A minibinder against a DUF6093 family protein from Micrococcales

The starting design is a 63-residue minibinder that rests its second and third helices against its target, a DUF6093 family protein from Micrococcales (possibly one domain of it). All structures here, and all verdicts on whether a swap strengthens, weakens or maintains binding, are computed rather than measured.

Target: MSEILDDITEARADAEALMIDTCTVEVLGAPVVDRTTGKSTVPRTVVYPDPAWPDTHRWARGPCKVQAAQSQESTPEAGGHTSTEQRYRIDFPVGSFKARPGMVVTIRTSPADPLQEGTTYKIVAPFGKTLATAQRCYAEQEV

Starting design: QLSVAEIMRRLPPGELRRLYEEARRRVYRRLRAFGEEDESEEEVEEEIEEDFQAMLYRRYRNQ

Predicted starting complex, target first:
Amino acid sequence: MSEILDDITEARADAEALMIDTCTVEVLGAPVVDRTTGKSTVPRTVVYPDPAWPDTHRWARGPCKVQAAQSQESTPEAGGHTSTEQRYRIDFPVGSFKARPGMVVTIRTSPADPLQEGTTYKIVAPFGKTLATAQRCYAEQEV
Amino acid sequence: QLSVAEIMRRLPPGELRRLYEEARRRVYRRLRAFGEEDESEEEVEEEIEEDFQAMLYRRYRNQ
Repeated sequence: MSEILDDITEARADAEALMIDTCTVEVLGAPVVDRTTGKSTVPRTVVYPDPAWPDTHRWARGPCKVQAAQSQESTPEAGGHTSTEQRYRIDFPVGSFKARPGMVVTIRTSPADPLQEGTTYKIVAPFGKTLATAQRCYAEQEV
Repeated sequence: QLSVAEIMRRLPPGELRRLYEEARRRVYRRLRAFGEEDESEEEVEEEIEEDFQAMLYRRYRNQ
């Protein structure tokens, strides 16, 4: 039993080492109308990295890994318009937060691909297993 | 730091094979422990490949 727990702990540490990108994840709230100006704003709450964590926390920089999601071969539908949207997979450390559909991920740093810094993604669906070495999410890039 | 691709190019094939088998054993131990042994062969191979690449990177990224 403890050998299996040691195994998953080590596998999770290995997976975290590959999370060389950093990000912030936010939840969008209900629109709020400023009673003085009449303007509507959508409040944003950061949920990862947790703002309460000290700068020394292991996840304070928001480690993640972004990659193109290619889970199966697809055949274009015949006779219709198809939107060419790339699917993405974003991995986060297990236990770092609870990912939910609709959360917005902003890439802060990406040493291997600086061009994606500032890119935002919307989480479509978390997926995972009891065996998960990372918290995995399907996402769509926002324009 | 070295990428996974660079590490795979530098390591001898025998060492890569040994590390792959280590990753494979770790994955199967987890599957048995959590009662998920009914995963498809394709799903298991994907988990092994991911575990293998993560293992390579963590161990060799600074070499």

The binder's second helix lies along a target helix at Ile4, Asp7, Ile8, Ala11 and Asp14. Its third helix covers the target's Ala13 to Ile20 and forms salt bridges with Arg89 and Arg136 on the strands. The binder loop between these helices sits beside the target's Lys129 to Leu131.

The first step, R30F, is superior to the starting design by the score and is kept. The binder's Arg30 touches only the target's Ile8, whereas phenylalanine lies against Ile4, Asp7, Ile8 and Ala11. This largely nonpolar surface probably suits a hydrophobic side chain better than a charged one.

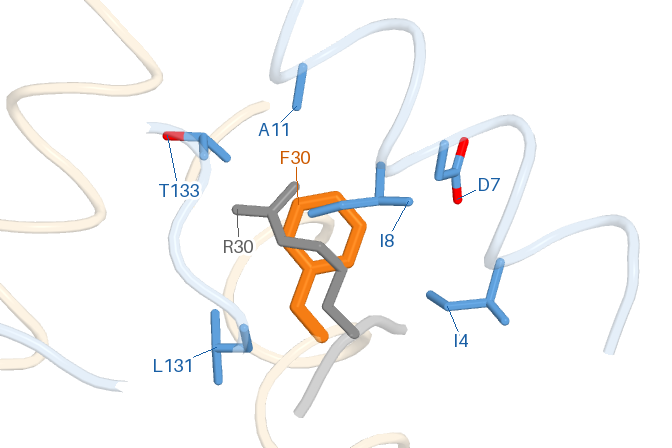
R30F beside the target's Ile4, Asp7, Ile8 and Ala11, with the old side chain gray, the new one orange and target residues blue. Only one of the repeated predictions is pictured each time, with dashes for its possible hydrogen bonds; some don't hold up in repeat predictions, and the text doesn't count them.

E50W is far inferior by the score. The binder's Glu50, in the third helix, pairs with the target's Lys65 and Arg89, although Asp91 is also close. Tryptophan puts a bulky neutral ring in this charged patch, and no reliable binding pose emerges.

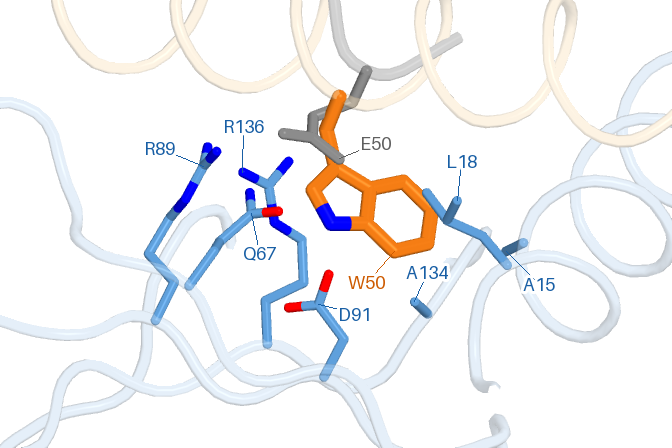
E50W with the target's Gln67, Arg89, Asp91 and Arg136.

V4L leaves the score about level and is not adopted. Val4, in the binder's first helix, only grazes the target's Leu18, and leucine finds no lasting contact.

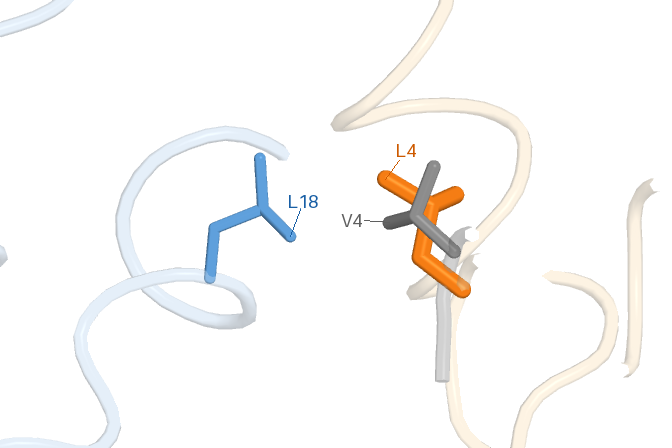
V4L with the target's Leu18.

By the score, F30L is far superior and becomes the best design so far. Leucine keeps the ring's contacts with the target's Asp7 and Ile8, gives up Ile4 and Ala11, and reaches Leu131. Meanwhile the binder's Phe34 moves from Leu131 to Ile4, and its Glu47 settles against Leu131. The smaller, branched side chain may fit better between the target's helix and loop.

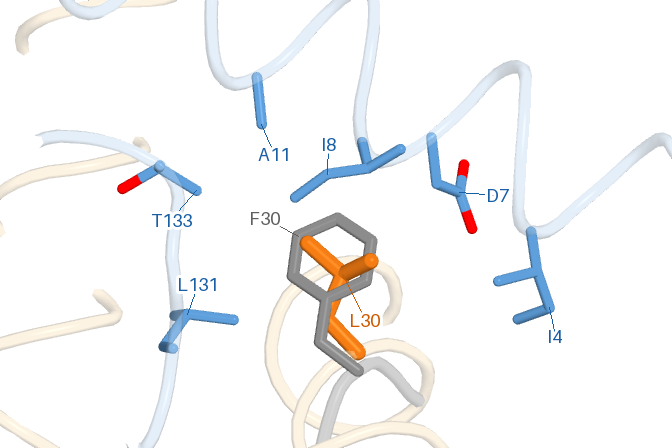
F30L with the target's Ile4, Asp7, Ile8, Ala11 and Leu131.

E50S proves far inferior by the score. The binder's Glu50 at this point pairs with the target's Arg136, while serine offers just a hydrogen bond to Arg89. The binder's Ala54 also loses touch with the target's Leu18. A neutral hydroxyl seems a poor substitute for a negative charge among these arginines.

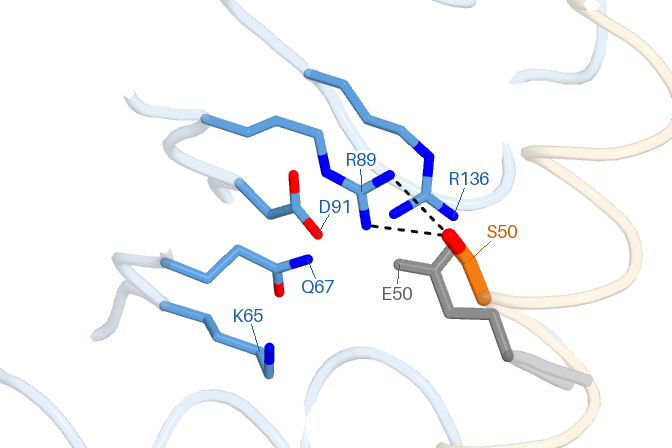
E50S with the target's Lys65, Arg89 and Arg136.

The score puts L30D far below the best design so far. The binder's Leu30 sits against the target's Ile8, Leu131 and Asp7, and with aspartate the complex cannot be modelled with confidence. Burying a carboxylate among hydrophobic residues, next to another acid, is likely to be costly.

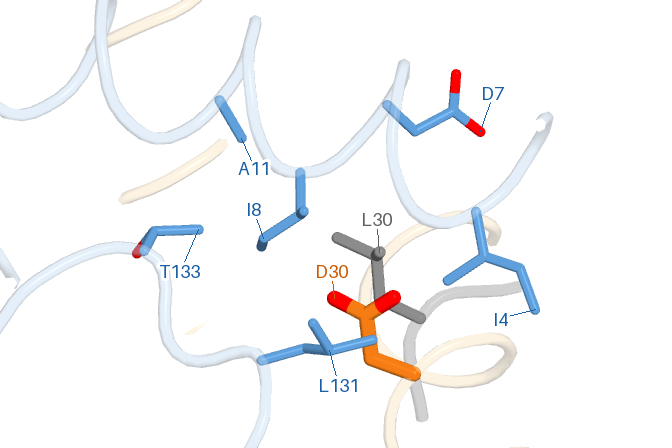
L30D with the target's Asp7, Ile8 and Leu131.

With Y57H, the design is far inferior by the score. Tyr57, late in the binder's third helix, covers the target's Ala17 and Leu18, but the histidine variant has no dependable pose. Its smaller, more polar ring presumably covers this nonpolar patch less well.

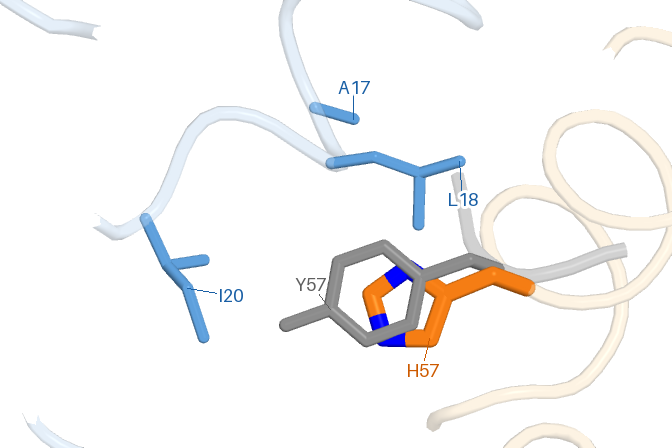
Y57H with the target's Ala17, Leu18 and Ile20.

R61N is inferior by the score. Arg61, in the binder's tail, just brushes the target's Ala17, and asparagine makes no stable contact. Farther off, the binder's Phe34 leaves the target's Ile4. So faint a local contact does little to explain the drop.

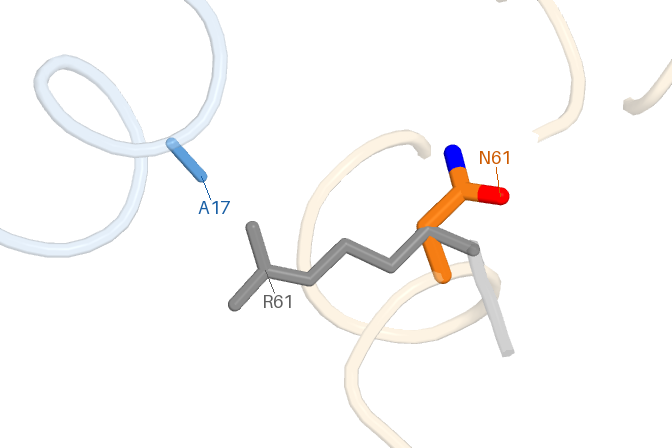
R61N with the target's Ala17.

M55F comes out far inferior by the score. Methionine and phenylalanine alike only skim the target's Asp14 from the binder's third helix, so the contacts give no explanation. The rigid ring might disturb the binder's own packing.

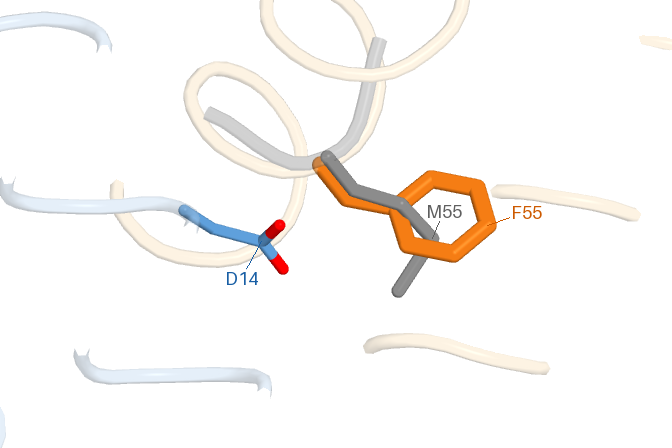
M55F with the target's Asp14.

By the score, A54W is far inferior. The binder's Ala54 fits against the target's Asp14 and Leu18, and with tryptophan no convincing pose is found. The two helices probably lie too close here to admit an indole ring.

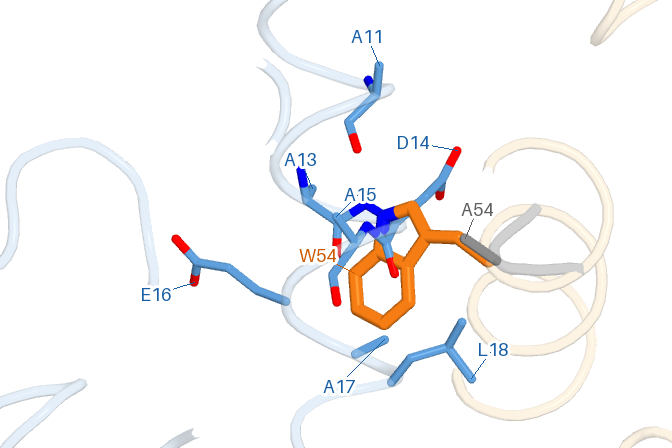
A54W, with the variant laid onto the earlier design's pose, beside the target's Asp14, Ala15 and Leu18.

E50D is roughly equal by the score, so the binder keeps Glu50. Where glutamate pairs with the target's Arg136, aspartate pairs with both Arg89 and Arg136. The binder's Glu46 and Glu47 gain salt bridges too, while its Ala54 loses the target's Leu18. Set beside serine and tryptophan, this suggests that charge matters more than exact length at position 50.

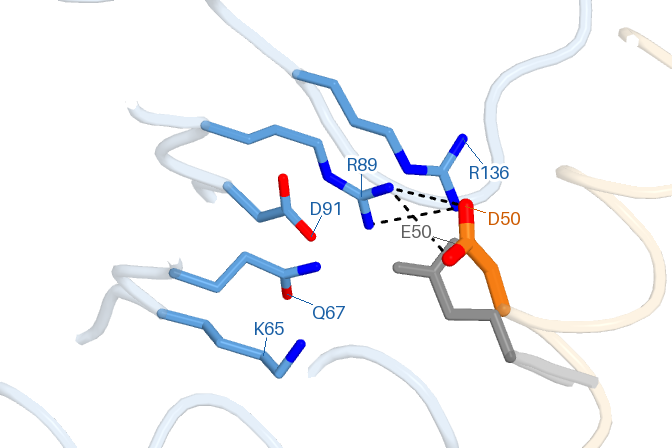
E50D with the target's Lys65, Arg89 and Arg136.

R61P is far inferior by the score. Proline loses arginine's light touch on the target's Ala17, and the binder's Phe34 and Arg58 part from the target's Ile4 and Glu10, respectively. Proline may distort the end of the third helix, but since asparagine also does worse, arginine itself may contribute in a way the contacts do not show.

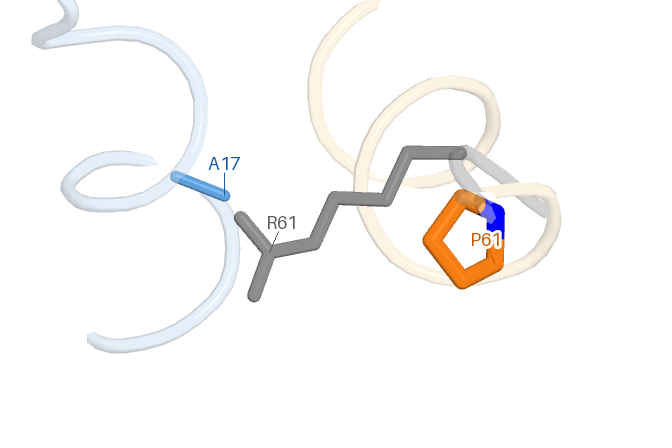
R61P with the target's Ala17.

For V4W, the result is far inferior by the score. The binder's Val4 hardly meets the target's Leu18, yet tryptophan leaves the pose uncertain. That marginal contact cannot account for the loss. As leucine is tolerated, the much larger ring may simply not fit.

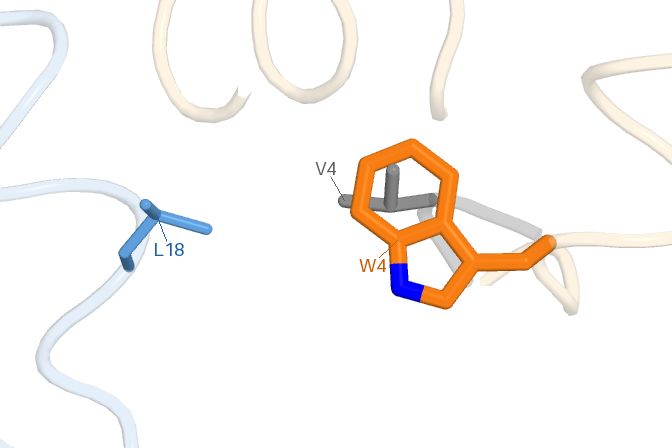
V4W with the target's Leu18.

R58K ranks as far inferior by the score. Arg58, in the binder's third helix, forms salt bridges with the target's Glu10 and Asp14 and lies against Ala13 and Ala17. Lysine holds Asp14 and Ala17 but loses Ala13 and Glu10, which pairs with the binder's Arg26 instead. Arginine's broad guanidinium group seems able to span two acids where lysine's amine cannot.

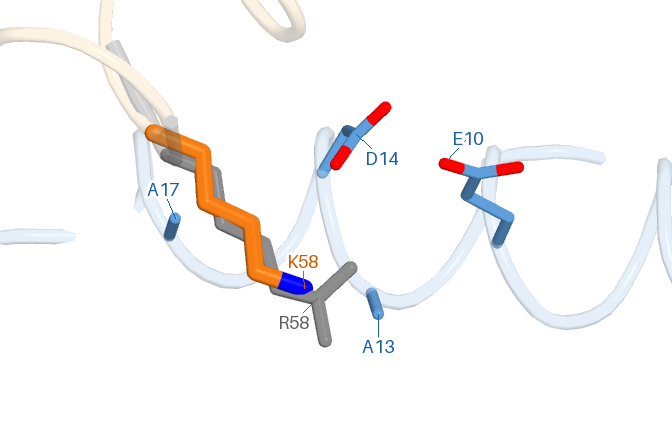
R58K with the target's Glu10, Ala13, Asp14 and Ala17.

E36Q is superior by the score and is carried forward. Glu36, in the loop after the binder's second helix, scarcely reaches the target's Thr130, whereas glutamine forms a hydrogen bond to that residue's backbone. The binder's Asp38 also gains a salt bridge with the target's Lys129. Unlike a carboxylate, the amide can donate a hydrogen bond, which may help seat the loop.

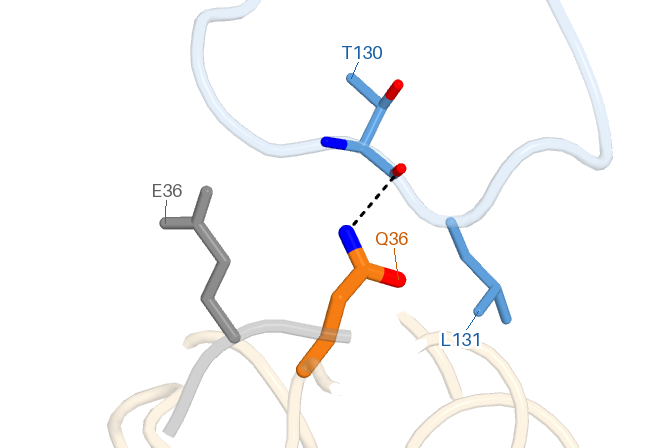
E36Q with the target's Thr130 and Leu131.

By the score, D38I is superior and is kept. Isoleucine trades the salt bridge of the binder's Asp38 for packing against the target's Lys129, Thr130 and Leu131. Next door, the binder's Gln36 now rests on Thr130, and its Glu37 touches Gly128 and makes a backbone hydrogen bond to Lys129. Close nonpolar contact between the loops appears to be worth more than a single charge pair.

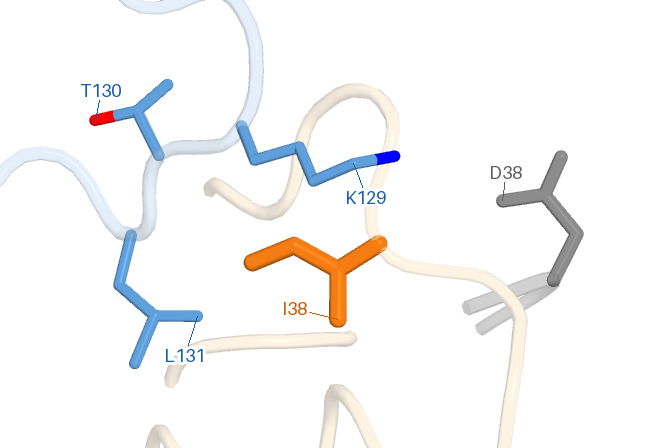
D38I, with the old binder laid onto the new pose, beside the target's Lys129, Thr130 and Leu131.

The best design overall carries R30L+E36Q+D38I. It is far superior to the start by the score, and its interface is predicted with confidence.

Final design: QLSVAEIMRRLPPGELRRLYEEARRRVYRLLRAFGQEIESEEEVEEEIEEDFQAMLYRRYRNQ

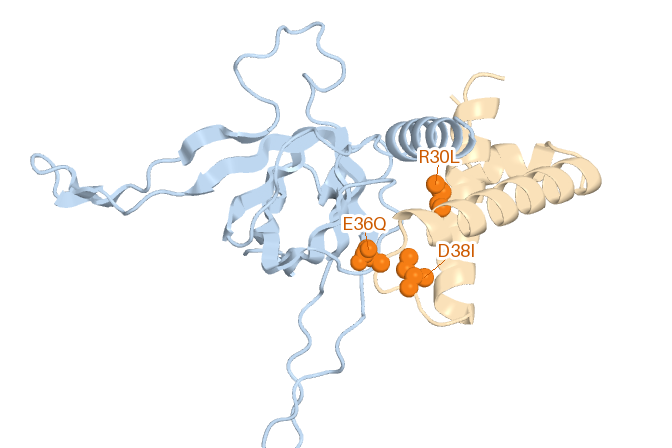
The whole final complex, with the target pale blue, the binder pale orange and side chains that differ from the start as orange spheres.

The predictions favor a binder that covers the target's Ile4, Ile8 and Leu131 with hydrophobic side chains. Leucine is the best residue tried at binder position 30, with Phe34 alongside. Against the target's Gly128 to Leu131 loop, they favor a neutral amide at binder position 36 and a branched hydrophobic residue at 38. On the binder's third helix, they favor an acid at 50 facing the target's Arg89 and Arg136, a small residue at 54, tyrosine at 57 over Ala17 and Leu18, and arginine at 58 for Glu10 and Asp14.

Changes expected to weaken binding include a charge at binder position 30, loss of the acid at 50, histidine at 57, lysine at 58 and bulky rings at 4, 54 or 55. The binder's Arg61 is also best left in place, even though it makes little contact with the target.